Mutating a minibinder against a bacterial tail protein

The surface that the binder covered on its target, a bacterial tail protein, consisted mostly of beta strands, with a few adjoining loops. It carried many small residues (glycine, alanine, serine and threonine), along with some arginines and aromatics.

Target sequence, possibly a single domain of the protein: MELKDSAAAPVGTLRVQVFRDGRLIDEFEDKNLIVNGARDAHARLIGGDGGGKIITKIGFGTGSTVASPNDTGLSGAYEKNIGARTYPATGQVRFAWTLATSEANGKAIREFGLICSDGTLYSRKVRGVIEKESDISLSGTWTISF

Starting minibinder of 70 residues: SEARRRQIAREIESLVANVKENIRAGELNHAQVFLDVMKEDFAGVTGELKELHDRYAAELERMLAEARAQ

In silico complex, binder last:
Amino acid sequence: MELKDSAAAPVGTLRVQVFRDGRLIDEFEDKNLIVNGARDAHARLIGGDGGGKIITKIGFGTGSTVASPNDTGLSGAYEKNIGARTYPATGQVRFAWTLATSEANGKAIREFGLICSDGTLYSRKVRGVIEKESDISLSGTWTISF
Amino acid sequence: SEARRRQIAREIESLVANVKENIRAGELNHAQVFLDVMKEDFAGVTGELKELHDRYAAELERMLAEARAQ
């Protein structure tokens, strides 16, 4: 008998498209780690005291450490407001985001994060480097499923 | 309910605005991501919301196709 309800934990899914000179050169979809700060954010939001705990930004950072529940931030991150949010199914929120050719140039992007309005890290995904240059743009979605 | 219908309409309109803003900025791949999200996430709307959604989707597809032809 399973004594834990591990299926109750939220799941994050990050989809990324990478373009060079307007042409798709890479695309991936990966699960990510929802960090411990997200647990506090949930509690405050449903308790009515979550004024800074709304996810409002995506971050593109340079840190390469293995993702840990105790992570509290990204390294050297370029942060950008989420472009749109939708609720495609019960218990799901999807954040659509972009990173323009004019943004974050010179950054060796190794990690992505969803970030609350007060700076709280909600989730983090670490992967291989994307060398951001002016001919590169990114777009995608990040979906949290409860 | 009416409140839920209004919320969904606002979500659709936010995506529409993002598509148009990105087309105006010449960021056609970014415009495409917002249009794809709109079509995927609201494929199941009905009634007045479906009419609103379908009208916007057709408009945006035309605008994006025109921008790409340039």
């Amino acid at each position: 008998m399973e004594l834990k309800d591990s299926a109750a934990a939220p799941v994050g899914t990050l989809r990324v498209q990478v373009f060079r000179d307007g042409r798709l050169i890479d695309e991936f979809e990966d699960k990510n780690l929802i960090v411990n700060g997200a647990r506090d954010a949930h509690a405050r939001l449903i308790g009515g005291d979550g004024g800074g705990k709304i996810i409002t930004k995506i971050g593109f950072g340079t840190g390469s450490t293995v993702a840990s529940p105790n992570d509290t931030g990204l390294s050297g991150a370029y942060e950008k407001n989420i472009g749109a949010r939708t609720y495609p199914a019960t218990g799901q929120v999807r954040f659509a985001w972009t990173l323009a050719t004019s943004e974050a140039n010179g950054k060796a992007i190794r990690e992505f994060g969803l970030i609350c309005s007060d700076g709280t890290l909600y989730s983090r995904k670490v992967r291989g480097v994307i060398e951001k240059e002016s001919d590169i743009s990114l777009s995608g979605t990040w979906t949290i499923s409860f | 309910s009416e409140a839920r219908r209004r919320q969904i309409a606002r979500e659709i309109e936010s995506l529409v605005a993002n598509v148009k803003e990105n087309i105006r900025a010449g960021e056609l791949n970014h415009a495409q991501v917002f249009l794809d999200v709109m079509k995927e996430d609201f494929a199941g709307v009905t009634g007045e919301l479906k009419e609103l959604h379908d009208r916007y989707a057709a408009e945006l597809e035309r605008m994006l196709a025109e921008a790409r032809a340039q």

Every structure and binding outcome described here was predicted by computation, and none was measured. At each step a script made one mutation in the template, meaning the best design so far, and only an improvement was carried forward. Mutated positions always belong to the binder.

1. Glu40Phe, in the binder's second helix, replaced a glutamate that formed salt bridges with target Arg15 and Arg94. The variant was predicted to bind about as well as the template. The phenylalanine found no lasting contact with the target, which suggested that the salt bridges had contributed little.

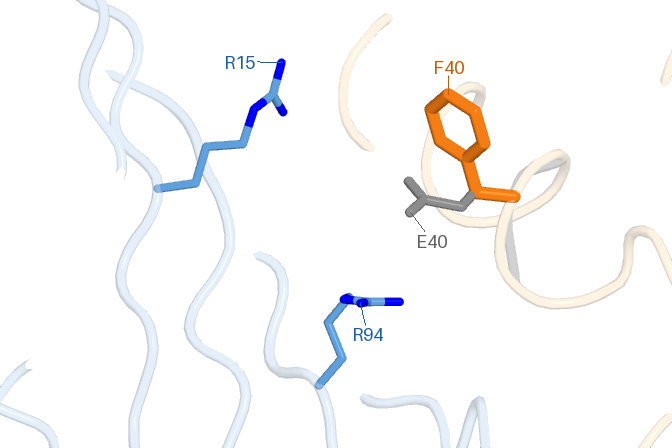
Glu40Phe near target Arg15 and Arg94, with the old side chain in gray, the new one in orange and target residues in blue. In every panel, a dashed line is a polar contact in that particular model; some don't hold up in repeat predictions, and the text doesn't count them.

2. Glu40Gln put a neutral amide in place of the same partner of target Arg15 and Arg94. With it installed, the design was modelled as a roughly equivalent binder. The glutamine only grazed Arg94, so the charge at position 40 again appeared dispensable.

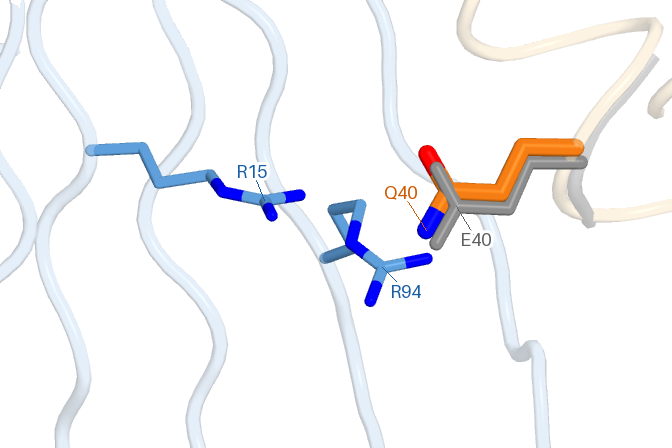
Glu40Gln near target Arg15 and Arg94.

3. Phe34His changed a second-helix ring that lay against target Gly83, Ala84, Ala96 and Thr98. The predicted interface was less stable. Histidine contacted target Ala96 and Trp97 and hydrogen-bonded to the backbone of Trp97 and Gly140, while several contacts shifted elsewhere. The new bonds probably did not repay the loss of a larger nonpolar ring covering small residues.

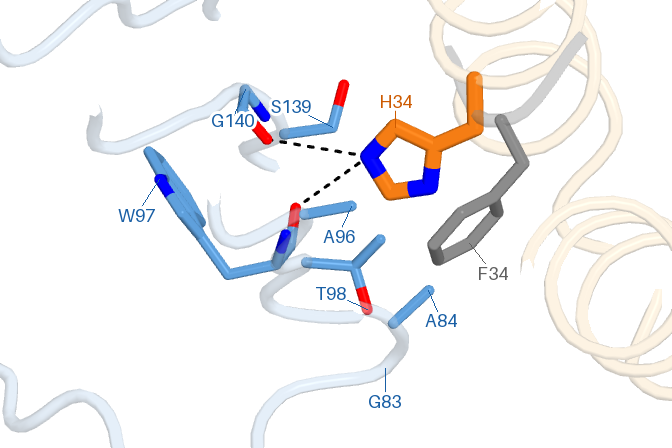
Phe34His with target Gly83, Ala84, Ala96, Trp97, Thr98 and Gly140.

4. Leu15Arg, in the first helix, replaced a leucine resting on target Ala84 and Thr86. The computed verdict was strongly destabilizing for binding. The variant could not be placed reliably on the target, so its contacts were unknown. A long, charged side chain was probably hard to accommodate where leucine had fitted.

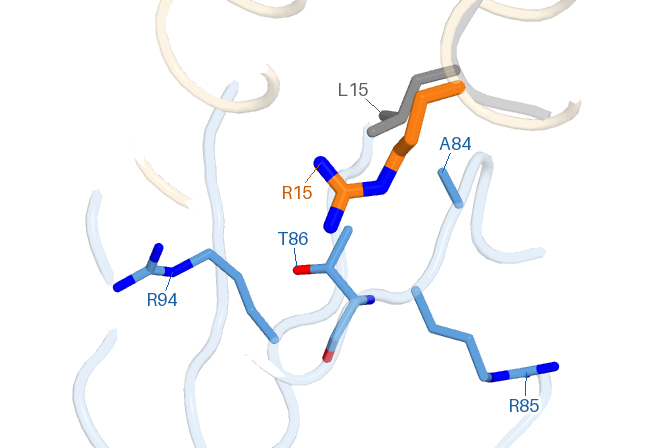
Leu15Arg laid onto the earlier design's pose, with target Ala84, Arg85, Thr86 and Arg94.

5. Glu11Asp shortened a first-helix side chain that leaned on target Tyr87. This variant was a weaker binder than the template in the prediction. Aspartate scarcely reached Tyr87, and contacts from binder Val33 to target Gly140 and from binder Glu40 to target Arg15 disappeared. Reach seemed to matter at position 11.

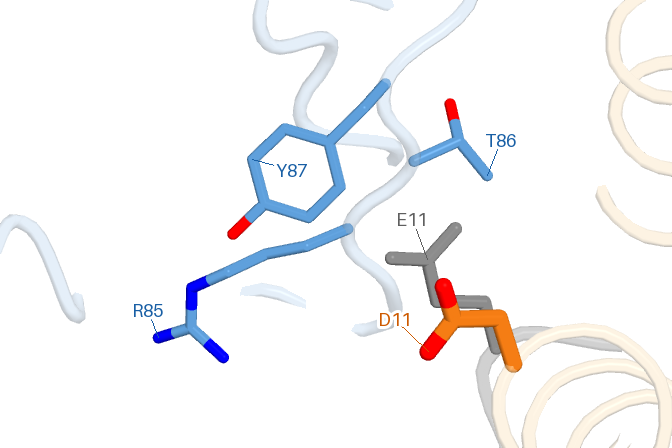
Glu11Asp beside target Arg85, Thr86 and Tyr87.

6. Glu11Gln kept the length of the side chain against target Tyr87 but removed its charge. With this mutation the design was predicted to be a superior binder, and it became the template. Glutamine retained the packing and added a hydrogen bond to the Tyr87 backbone, although binder Glu40 lost its salt bridges. The gain plausibly arose because an amide can donate a hydrogen bond, which a carboxylate cannot.

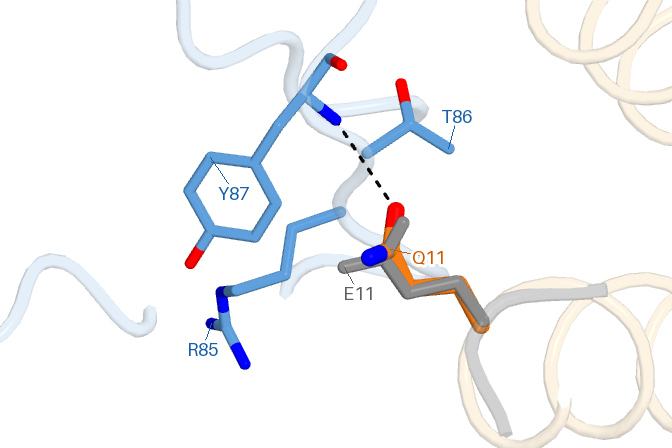
Glu11Gln beside target Arg85, Thr86 and Tyr87.

7. Asp41Val replaced a second-helix aspartate that sat against target Thr86, Pro88 and Arg94, with a hydrogen bond to Thr86 and a salt bridge to Arg94. The modelled interface became far less stable. Valine still touched Thr86 and Pro88 but could make neither polar interaction, the likely cause of the drop. Binder Glu40 regained its bridge to target Arg94, evidently without compensating.

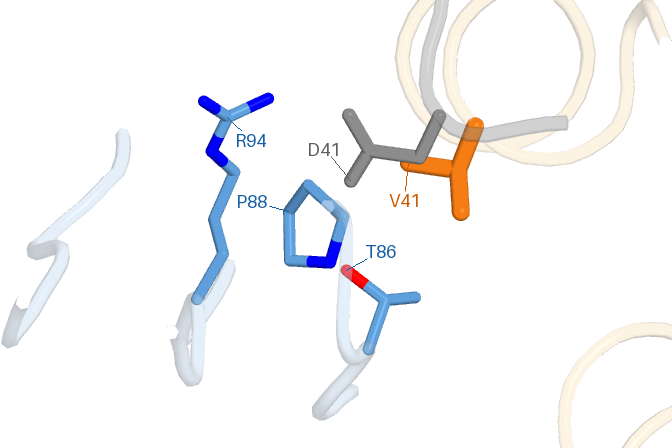
Asp41Val with target Thr86, Pro88 and Arg94.

8. Phe42Trp enlarged a second-helix ring that contacted target Thr86. The change was computed to be strongly destabilizing for binding. Tryptophan touched the same threonine, so the contacts did not explain the result. Its bulk may have disturbed the binder's own packing.

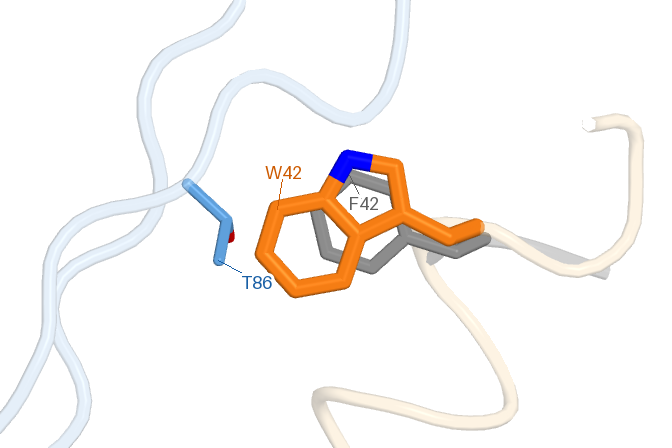
Phe42Trp beside target Thr86.

9. Phe34Ile exchanged the ring over target Gly83, Ala84, Ala96 and Thr98 for a branched aliphatic group. The variant was predicted to bind far more weakly than the template, and no dependable bound arrangement emerged. Taken with the histidine result, this suggested that the patch needed a side chain both flat and nonpolar.

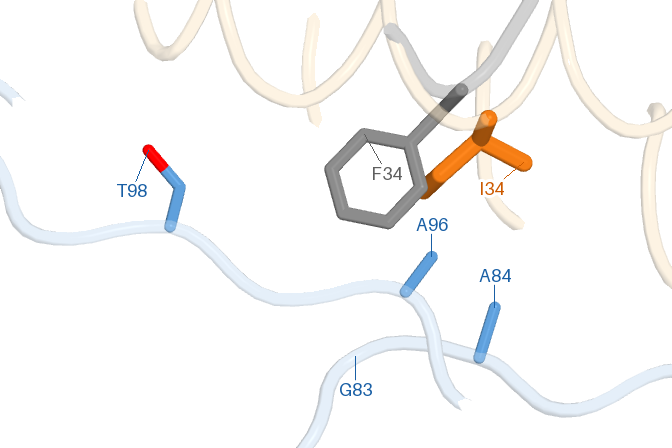
Phe34Ile with target Gly83, Ala84, Ala96 and Thr98.

10. Asp41Glu lengthened the acid that engaged target Thr86, Pro88 and Arg94. With glutamate installed, the design was expected to be a far inferior binder. Its position on the target was left uncertain. Since the charge was unchanged, the site probably depended on exactly where the shorter aspartate held its carboxylate.

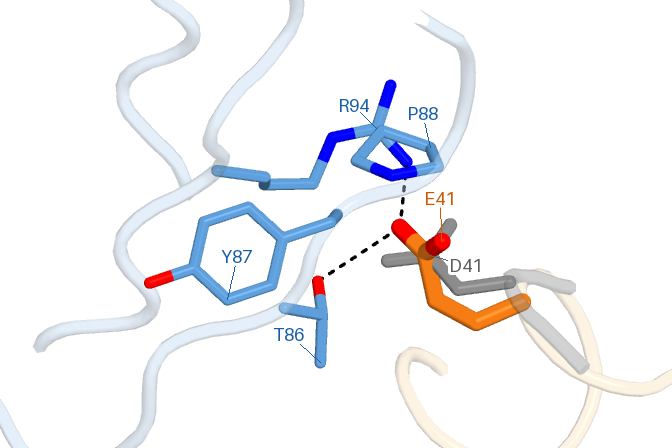
Asp41Glu with target Thr86, Tyr87, Pro88 and Arg94.

11. Gln11Arg replaced the glutamine that lay against target Tyr87 and bonded to its backbone. The resulting interface was computed to be less stable. Arginine kept the packing but lost the hydrogen bond. It too is a donor, so glutamine's advantage probably lay in presenting a donor at a suitable distance.

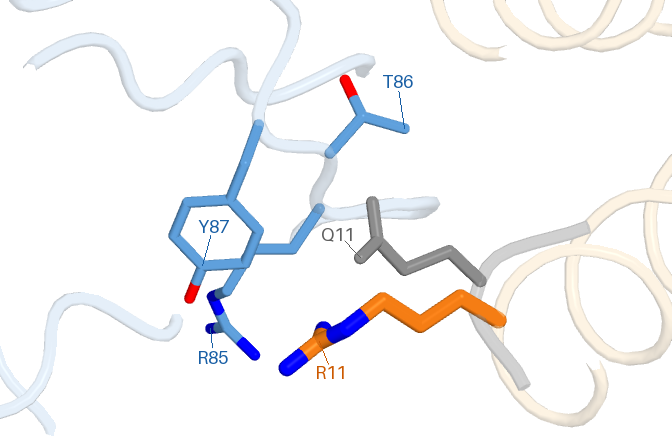
Gln11Arg beside target Arg85, Thr86 and Tyr87.

12. Val37Ala trimmed a second-helix residue that only brushed target Thr86, Ala96 and Thr141. The predicted effect on binding was severely destabilizing, and the complex could not be modelled with confidence. Such light contacts did not account for so large a loss. Valine may have filled space at the interface or supported neighboring binder side chains.

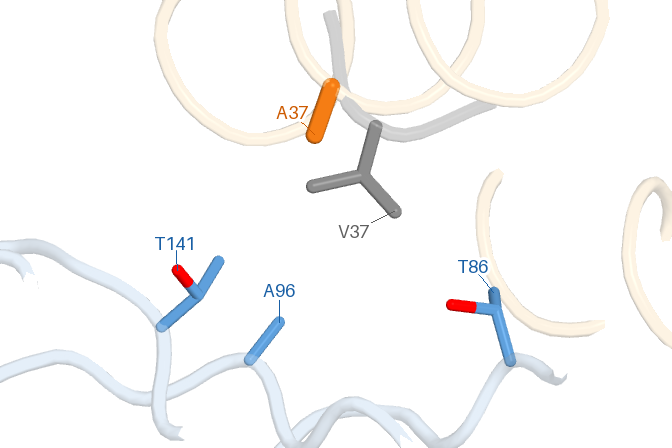
Val37Ala with target Thr86, Ala96 and Thr141.

13. Leu15Phe enlarged the leucine, which in this template rested on target Ala84. The variant was modelled as a weaker binder than the template. Phenylalanine reached target Thr86 and Ala96 as well as Ala84, so broader contact did not mean a better fit. The rigid ring may have crowded the site.

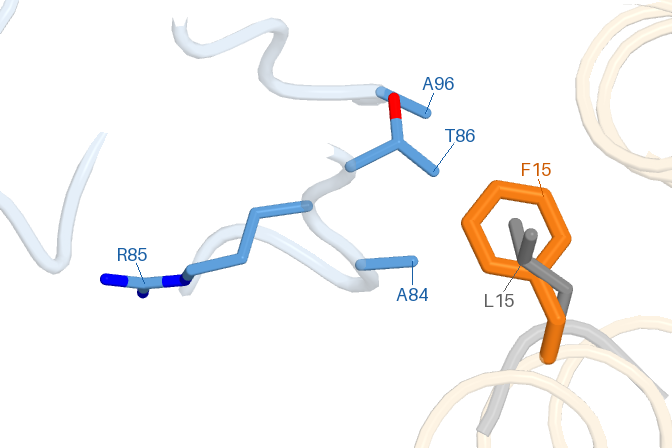
Leu15Phe with target Ala84, Arg85, Thr86 and Ala96.

14. Val33Asn placed an amide where a second-helix valine had lain against target Ser139 and Gly140. With it installed, the design was predicted to be a far superior binder, and Glu11Gln+Val33Asn became the template. Asparagine kept those contacts and hydrogen-bonded to the backbone of target Trp97 and Gly140, while binder Glu27, in a loop, gained hydrogen bonds to target Thr101. The amide probably satisfied polar groups on the strands that valine could only cover.

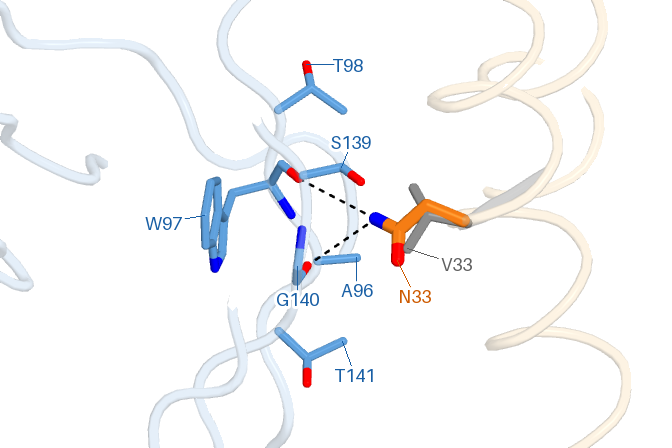
Val33Asn with target Trp97, Ser139, Gly140 and their neighbors.

15. Asn29Phe replaced a second-helix asparagine that touched target Phe19 and hydrogen-bonded to the backbone of target Gly22. The predicted interface was much less stable. Phenylalanine touched both residues but could not form the bond. Binder Asn18 also lost its packing on target Gly83, and binder Glu27 its bond to the target Thr101 backbone, suggesting that the ring shifted the binder as well as removing a polar anchor.

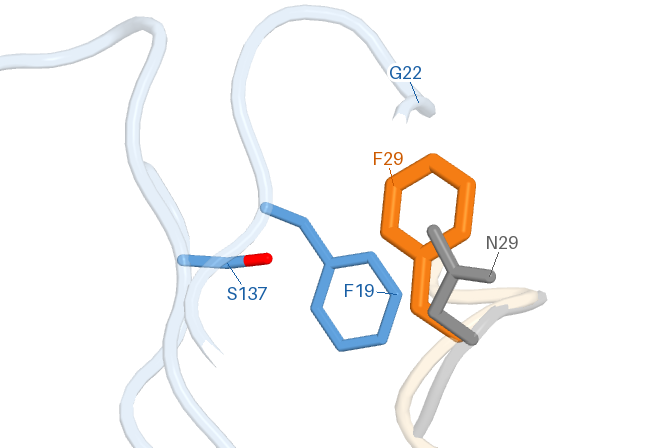
Asn29Phe with target Phe19, Gly22 and Ser137.

16. Leu15Ser put a small polar residue in place of the leucine on target Ala84. The computed verdict was a large destabilization of binding. Serine made only a glancing contact with target Thr86, and binder Asn18 and Asn33 lost their bonds to the backbone of target Gly83 and Trp97, respectively. Binder Asn29 and His30 gained contacts, as though the binder had resettled around an unfilled space.

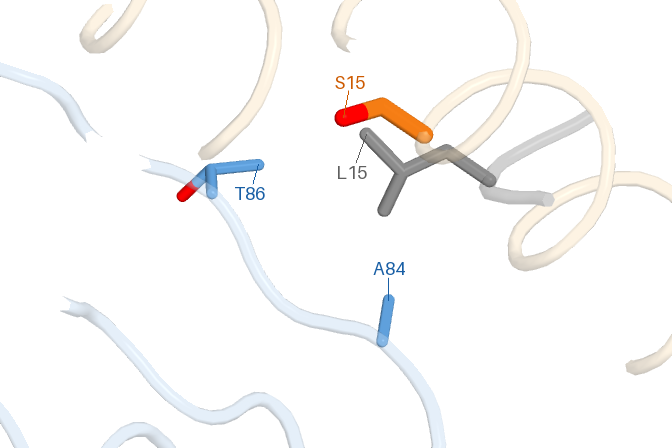
Leu15Ser beside target Ala84 and Thr86.

17. Leu15Val shortened the same leucine on target Ala84 while keeping it nonpolar. The variant was predicted to bind much more weakly than the template. Valine hardly reached target Ala84 and Thr86, binder Gln11 lost its hold on target Tyr87, and binder Asn18 no longer packed against target Gly83. Across the substitutions at position 15, leucine's size and shape appeared to matter alongside its hydrophobicity.

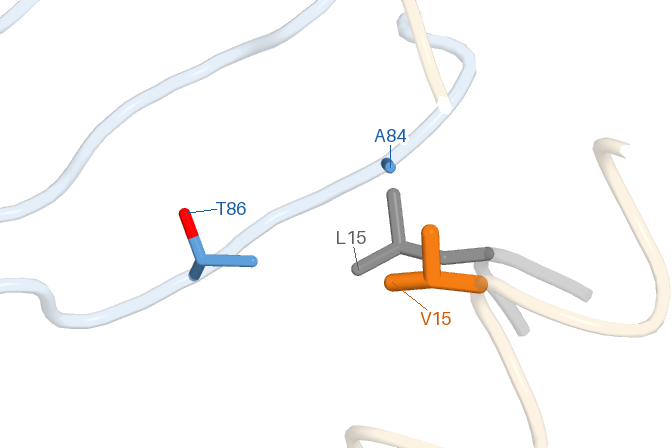
Leu15Val beside target Ala84 and Thr86.

18. His30Asn replaced a second-helix histidine that contacted target Thr98, Leu99 and Ala100 and bonded to the backbone of target Leu138. With asparagine there, the design was modelled as a superior binder and became the template. Asn30 kept only the Thr98 contact, but binder Glu27 now packed against target Ala100 and Thr101. The smaller residue may have let the binder's loop settle closer to the target.

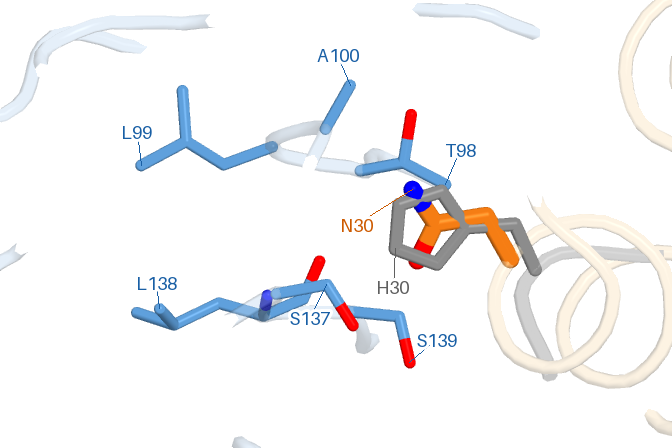
His30Asn with target Thr98, Leu99, Ala100 and Leu138.

19. Asn33Ser shortened the asparagine that bonded to the backbone of target Trp97 and Gly140 and lay against Ser139 and Gly140. The predicted interface was about as stable as before, so the template kept asparagine. Serine hydrogen-bonded to target Ser139 instead, and binder Asn30 gained a bond to the backbone of target Leu99. This region apparently accepted more than one arrangement of hydrogen bonds.

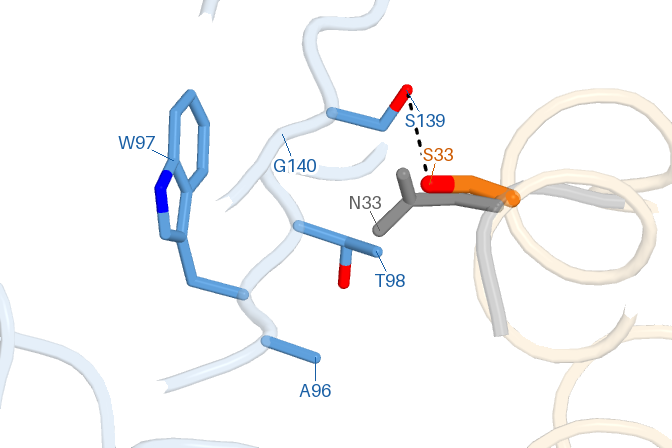
Asn33Ser with target Trp97, Ser139, Gly140 and their neighbors.

The best design overall was Glu11Gln+His30Asn+Val33Asn. It was predicted to bind far better than the starting design, and its interface was modelled with confidence.

Final sequence: SEARRRQIARQIESLVANVKENIRAGELNNAQNFLDVMKEDFAGVTGELKELHDRYAAELERMLAEARAQ

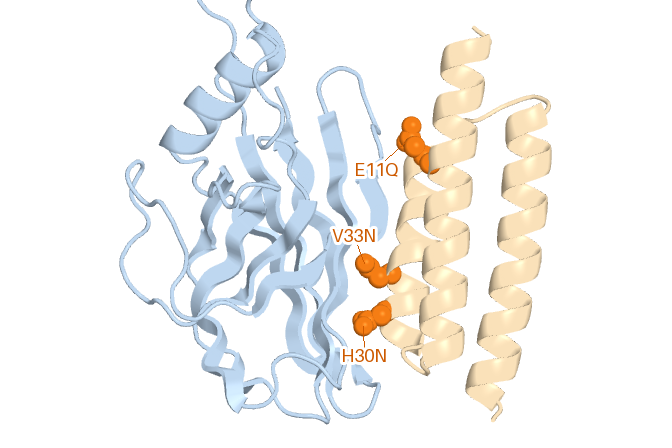
The final complex, with the target in pale blue, the binder in pale orange and the side chains that differ from the start as orange spheres.

The predictions favored a closely fitted nonpolar center over the target's small strand residues, around Gly83, Ala84, Thr86, Ala96 and Thr98. On the binder this meant leucine at 15, phenylalanine at 34 and 42, and valine at 37. Every replacement tried at these positions weakened predicted binding, including those that stayed nonpolar.

Around that center, the predictions favored polar side chains of suitable length, often bonded to the target's backbone. These were binder Gln11 at target Tyr87, binder Asn29 at target Gly22, and asparagine or serine at binder position 33 near target Ser139 and Gly140. Asparagine was preferred to histidine at 30, and binder Asp41 suited target Thr86 and Arg94 far better than valine or glutamate did. Binder Asn18 and Glu27 also made hydrogen bonds but were never mutated, while position 40 tolerated the loss of its charge. The changes to avoid, by these predictions, were resizing the central side chains, placing a charge at 11 or 15, lengthening the acid at 41, and using a nonpolar residue at 29, 33 or 41.